Side-chain swaps in a minibinder against a conserved Tepidicaulis protein

Target, a conserved protein from Tepidicaulis (possibly one domain of it): MTATPTFTIFILLRAAAPWLRLTHEERRKAASAAFAPWMENHPDAKIRYFDAEAFSGRCSDILQIETNNLAAHCGLMDRLRDSDLFTVPYYELIDIIPSVEDTFRAGNLAA

Starting minibinder, 90 residues: SAERFRPLAGTPEGRAEALQRVLREAAELARSDPVLEEMFEQLLEAAREFGPRVVRPISMMLASVARGLEASGRFPRLARLLRGYLEAMR

Here is the predicted structure of the unmutated complex.
Amino acid sequence: MTATPTFTIFILLRAAAPWLRLTHEERRKAASAAFAPWMENHPDAKIRYFDAEAFSGRCSDILQIETNNLAAHCGLMDRLRDSDLFTVPYYELIDIIPSVEDTFRAGNLAA
Amino acid sequence: SAERFRPLAGTPEGRAEALQRVLREAAELARSDPVLEEMFEQLLEAAREFGPRVVRPISMMLASVARGLEASGRFPRLARLLRGYLEAMR
Repeated sequence: MTATPTFTIFILLRAAAPWLRLTHEERRKAASAAFAPWMENHPDAKIRYFDAEAFSGRCSDILQIETNNLAAHCGLMDRLRDSDLFTVPYYELIDIIPSVEDTFRAGNLAA
Repeated sequence: SAERFRPLAGTPEGRAEALQRVLREAAELARSDPVLEEMFEQLLEAAREFGPRVVRPISMMLASVARGLEASGRFPRLARLLRGYLEAMR
């Protein structure tokens, strides 16, 4: 009947010292190892990354994930728990903020 | 209150059970908002699938929701339920 809402999840992260000591190539490899297997199983996933270091004292990075399936999101979090990102750790998890887009107003504003 | 969840908070399996209980009740209290109800129902399904491993990330989402409900004054019984759970899991 009613369509499943699309959730937008913002994940606030703080880079840890071990991450800051990595070269750009090492960072790329660590991120790929953490996300690629999950992304292969979710080819329609909409993940965006935002550098917040110059703009926020509470976090250095923000991940934005759009999904209508929160079990898939929790599956990502489950996988990330065992990845180098959180076991070394390269990142500290600061906050997870669920939201929905204001669909009643988005069309009017976009026109 | 926190007291109903605190006995469960001492083990990973108990924390997972507490999470599932709070999510079931939250979905019931959120029935008048289908989007909010759907979020809690999907989180309950995730909690059942992944067990103790997702207690922390789901609880962080619930803390964000509780702050929002407290700020708006909407769903006061739901806000109290979530806060009681979060206090016990601290």

The site spans a target helix and the strands beside it. The helix presents Leu70, Ala71, His73, Cys74, Gly75 and Met77, followed by the charged Asp78, Arg81 and Asp82. The strands contribute Phe7 and a largely hydrophobic stretch from Leu93 to Pro98 that includes Asp95, with Pro5 and Val100 in adjoining loops. The binder meets this surface with its third and fourth helices.

All structures and effects on binding described here are computed predictions, and none is a laboratory measurement. Each round is compared with the current lead, initially the starting design.

1. L43I/A46V is strongly disfavored by the calculation. In binder helix 3, Leu43 rests against target Leu70, which Ile43 only grazes, while Val46 keeps alanine's contacts with target Ala71 and Cys74. Hydrogen bonds from binder Gln42 and Arg53 to the backbone of target Asn68 and Asp78 disappear. Both new side chains branch close to the backbone and may fit poorly here, but this round cannot separate their effects.

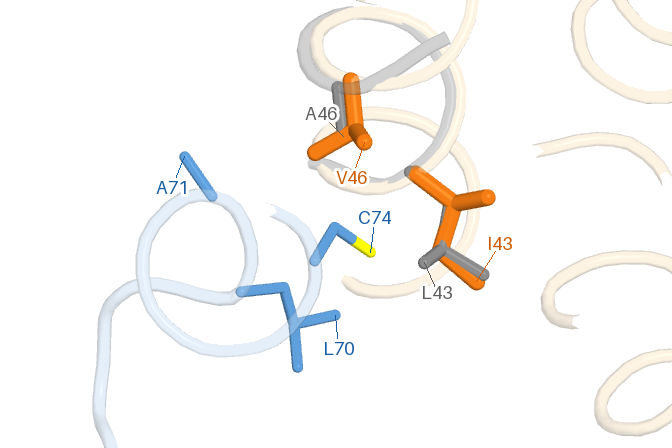
L43I/A46V with the old side chains in gray, the new ones in orange, and target Leu70, Ala71 and Cys74 in blue. Each close-up shows one of several predicted models, with close polar atoms joined by dashes; some don't hold up in repeat predictions, and the text doesn't count them.

2. S64T, in helix 4, is inferior by the score. Serine brushes target Ile96, Ile97 and Pro98. Threonine lies against the last two and hydrogen bonds to target Asp95 and the Ile96 backbone. These apparent gains do not explain the result, and serine stays.

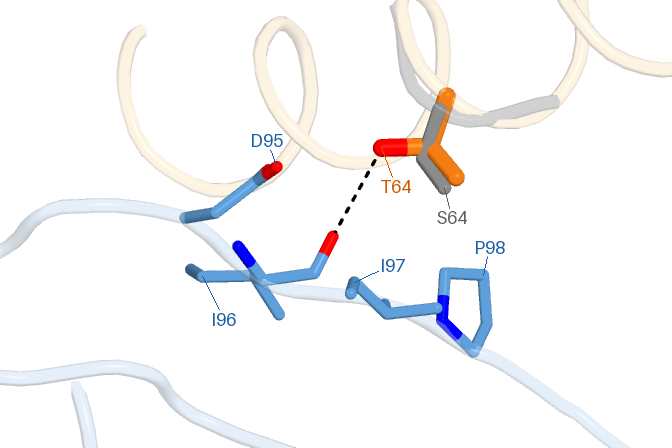
S64T beside target Asp95, Ile96, Ile97 and Pro98.

3. The calculation disfavors L43I on its own. Isoleucine still contacts target Leu70, but the same two hydrogen bonds are lost as in round 1, suggesting that its shape disturbs how the helices sit. The penalty is smaller than for the pair, which implies that A46V added to the earlier loss.

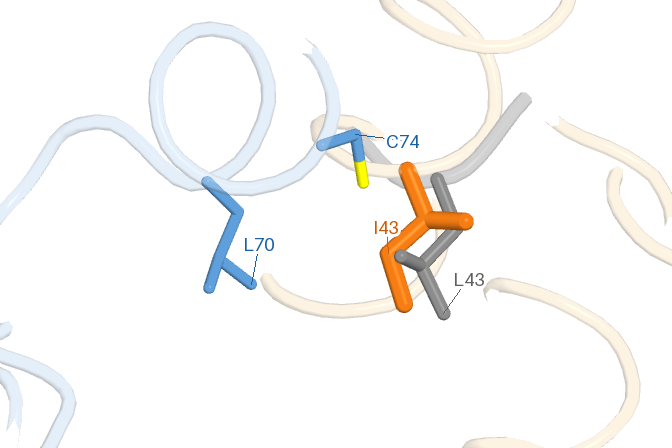
L43I with target Leu70 and Cys74.

4. M39F/R74S is superior by the score and becomes the current lead. Phe39 in helix 3 keeps methionine's partners, target Phe7, Leu70 and Pro98, and binder Met61 gains contact with target His73. Binder position 74 lies in a loop with no lasting target contact before or after. A rigid aromatic ring plausibly fills the hydrophobic patch better, although neither swap is tested alone.

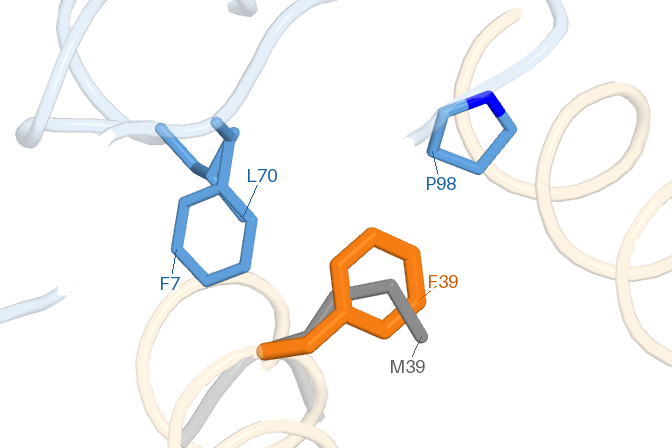
M39F among target Phe7, Leu70 and Pro98.

5. L43N/R56S is disfavored by the calculation. Asn43 only skims target Leu70 and Cys74, and Ser56 in helix 4 gives up arginine's faint contact with target Leu93. The hydrogen bonds to the backbone of target Asn68 and Asp78 again vanish. A polar amide is probably a poor substitute for leucine against this surface, though either swap could contribute.

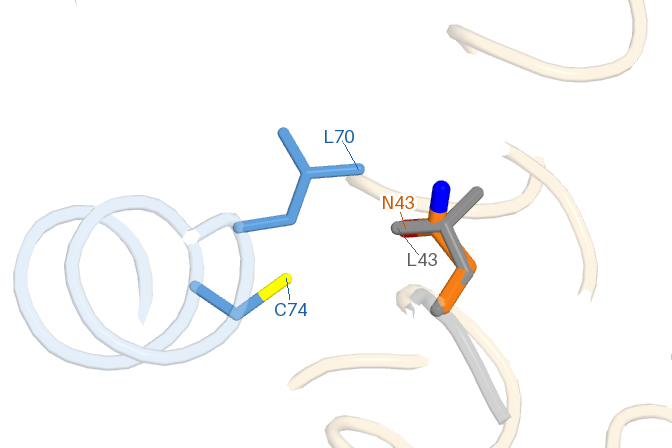
L43N near target Leu70 and Cys74.

6. The calculation favors P57Y, and the swap is carried forward. Proline in helix 4 touches only target Met77, whereas tyrosine also reaches His73, Cys74 and Ile96 and hydrogen bonds to His73. Binder Phe50 and Val54 loosen their contact with target Cys74. The gain may come from a ring that bridges the target's helix and strand, and removing proline may also steady the binder helix.

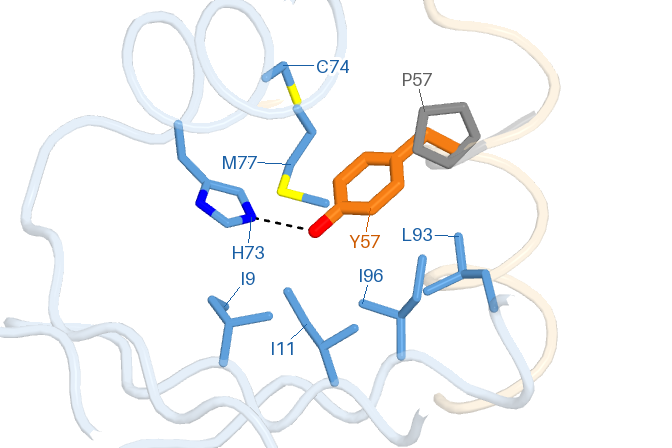
P57Y with target residues including His73, Cys74, Met77 and Ile96.

7. By the score, A46I is far inferior to the current lead. Isoleucine adds target Leu70 to alanine's contacts with Ala71 and Cys74, but binder Phe50, Arg53 and Ile58 each lose packing along the target helix. The likely reason is that a larger side chain wedges apart two closely fitting helices.

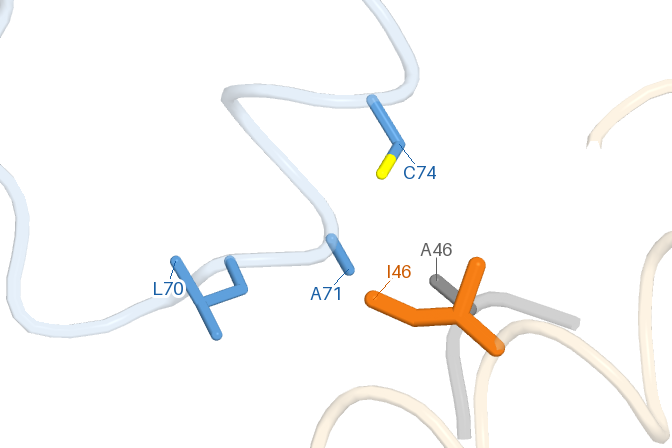
A46I facing target Leu70, Ala71 and Cys74.

8. R53I, in helix 4, is disfavored by the calculation. Isoleucine still touches target Asp78 and keeps a hydrogen bond from its backbone to target Arg81, but arginine's salt bridges to Asp78 and Asp82 are gone. Nonpolar contact apparently cannot replace a positive charge beside this acidic pair.

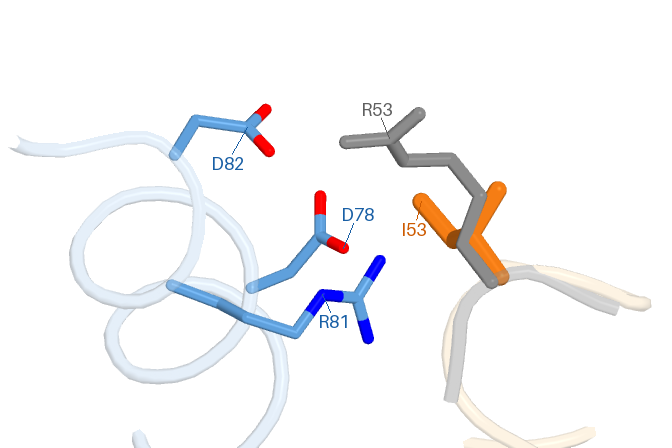
R53I beside target Asp78, Arg81 and Asp82.

9. F50H leaves the score about level, so phenylalanine stays. Either ring on helix 3 lies over target Gly75, and histidine adds a hydrogen bond to the backbone of target Ala71. Covering the flat spot at the glycine may matter more than making that bond.

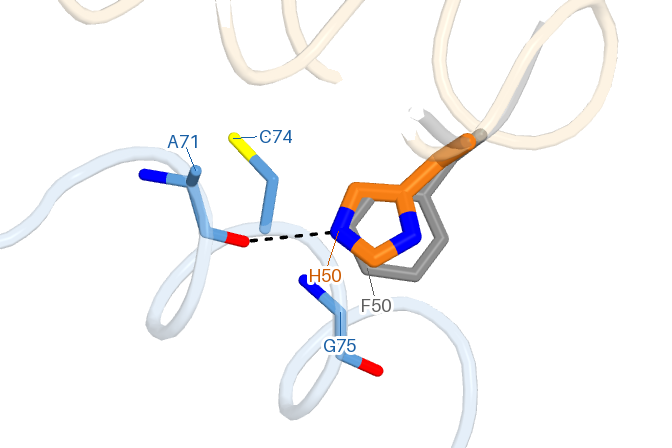
F50H with target Ala71, Cys74 and Gly75.

10. The pair F39I/M61F is inferior by the score. Ile39 retains target Phe7 and Leu70 but no longer reaches Pro98. In helix 4, Phe61 trades methionine's contact with target Ile96 for Ile9, Leu70 and Pro98. Binder Val35 and Glu38 lose target Val100 and Pro5, respectively, so the repacking may lift that edge of the interface. Neither swap can be singled out.

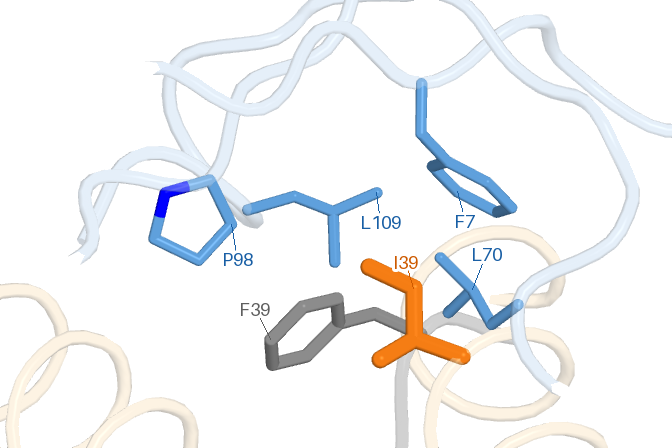
F39I with target Phe7, Leu70, Pro98 and Leu109.

11. The calculation disfavors V54W. Valine in helix 4 hardly reaches target Cys74, while tryptophan presses against Cys74, Met77 and Asp78. Binder Ile58 loses its own contact with target Cys74, suggesting that the bulky indole fills the space at a neighbor's expense.

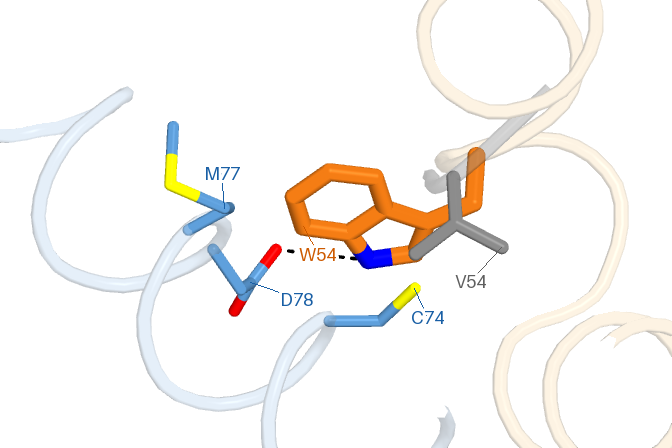
V54W against target Cys74, Met77 and Asp78.

12. D33G is neither favored nor disfavored and is not kept. This binder loop position has no persistent target contact with either residue, consistent with the neutral result. Binder Val35 slips off target Pro5 at no evident cost.

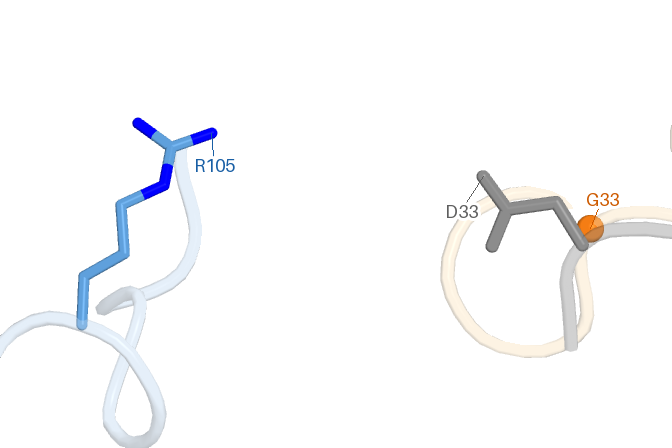
D33G with target Arg105.

13. V54L is favored by the calculation and joins the current lead. Leucine turns valine's marginal contact into packing against target Cys74 and Asp78. Binder Phe50 gains the same two partners, while Arg53 stops packing against Asp78 but keeps its salt bridges. Leucine seems long enough to close the gap without displacing binder Ile58 as tryptophan does.

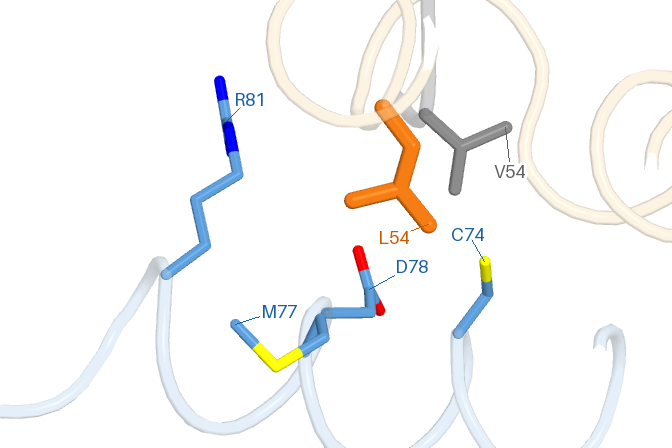
V54L near target Cys74, Met77, Asp78 and Arg81.

14. With F75L the score is essentially unchanged, and the swap is dropped. Neither side chain at this binder loop position engages the target in a lasting way, so little effect on predicted binding is expected.

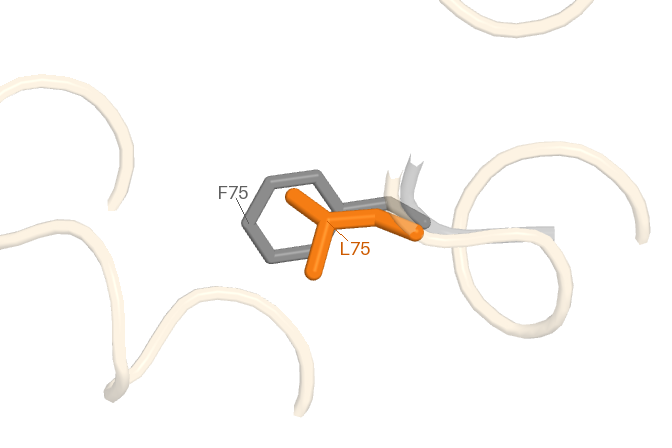
F75L, with no target residue close enough to be drawn.

15. R53Y is inferior by the score. Tyrosine makes only glancing contact with target Asp78 and Arg81, losing both salt bridges and the backbone hydrogen bond to Arg81. As in round 8, pairing with the acids appears valuable, even though it places the binder's arginine near the like charge of target Arg81.

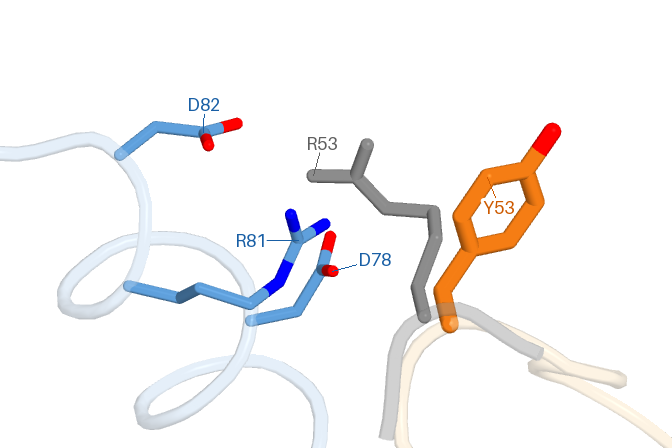
R53Y beside target Asp78, Arg81 and Asp82.

16. L43W scores about even with the current lead, and leucine is retained. Tryptophan keeps target Leu70 and adds Cys74, which binder Tyr57 and Ile58 both lose. Elsewhere, binder Tyr57 gains target Leu93 and binder Val65 gains target Pro98. The position evidently tolerates a large hydrophobic group, with gains and losses perhaps cancelling.

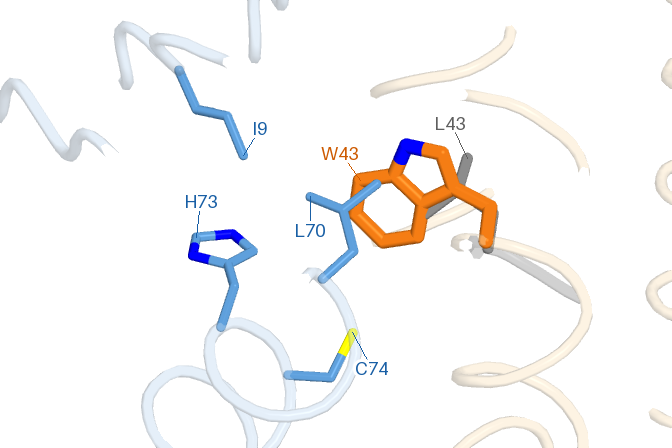
L43W among target Ile9, Leu70, His73 and Cys74.

17. The calculation strongly disfavors A46M. Like isoleucine, methionine reaches target Leu70 as well as Ala71 and Cys74, and binder Ile58 loses target Cys74. Since even a flexible, unbranched replacement fares badly, size is the likeliest problem at this position.

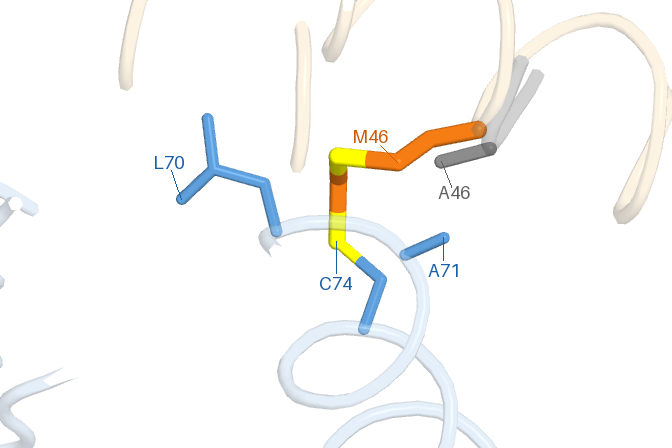
A46M facing target Leu70, Ala71 and Cys74.

18. E38M makes no appreciable difference to the score and is not adopted. Methionine in helix 3 keeps glutamate's contact with target Pro5 and adds Thr4. Extra contact with this loop at the rim of the site seems to be worth little.

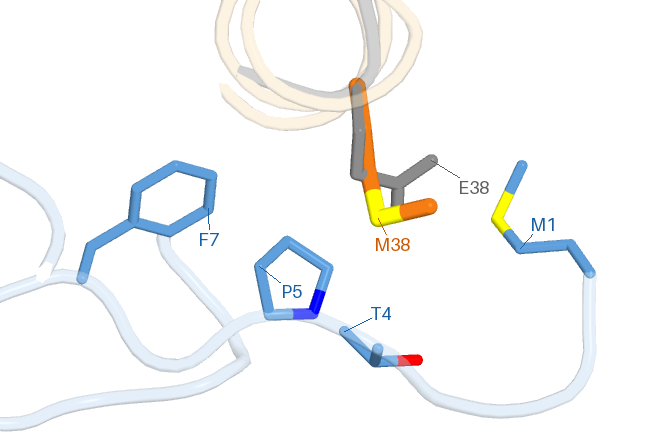
E38M near target Met1, Thr4, Pro5 and Phe7.

The best design overall is the lead from round 13, carrying M39F/V54L/P57Y/R74S. It is far superior to the start by the score, and its interface is predicted with confidence.

Final sequence: SAERFRPLAGTPEGRAEALQRVLREAAELARSDPVLEEFFEQLLEAAREFGPRLVRYISMMLASVARGLEASGSFPRLARLLRGYLEAMR

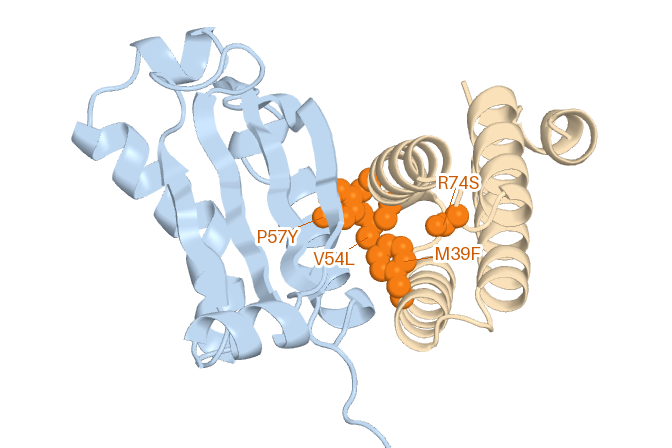
The whole final complex, with the target in pale blue, the binder in pale orange and the side chains that differ from the start as orange spheres.

The predictions favor a binder that covers the target's helix and strands with hydrophobic side chains sized to each space. That means Tyr57 bridging target His73, Met77 and Ile96, and a medium-sized Leu54 against target Cys74 and Asp78. Binder Phe39, favored as part of a pair, occupies the patch formed by target Phe7, Leu70 and Pro98. Binder position 43 accepts leucine or tryptophan, and position 50 accepts phenylalanine or histidine. Binder Ile58, Met60 and Met61 complete the nonpolar face, though none is varied alone.

The predictions also favor a small Ala46 where the helices meet and a positive Arg53 beside target Asp78 and Asp82. Binder Gln42 and Ser64 hydrogen bond to the target backbone, and binder Arg67 pairs with target Asp95. The swaps to avoid are, above all, larger residues at binder position 46, then uncharged replacements at 53, isoleucine or probably asparagine at 43, tryptophan at 54, threonine at 64 and the F39I/M61F pair. Added contacts alone are a poor guide, particularly when neighboring residues lose theirs.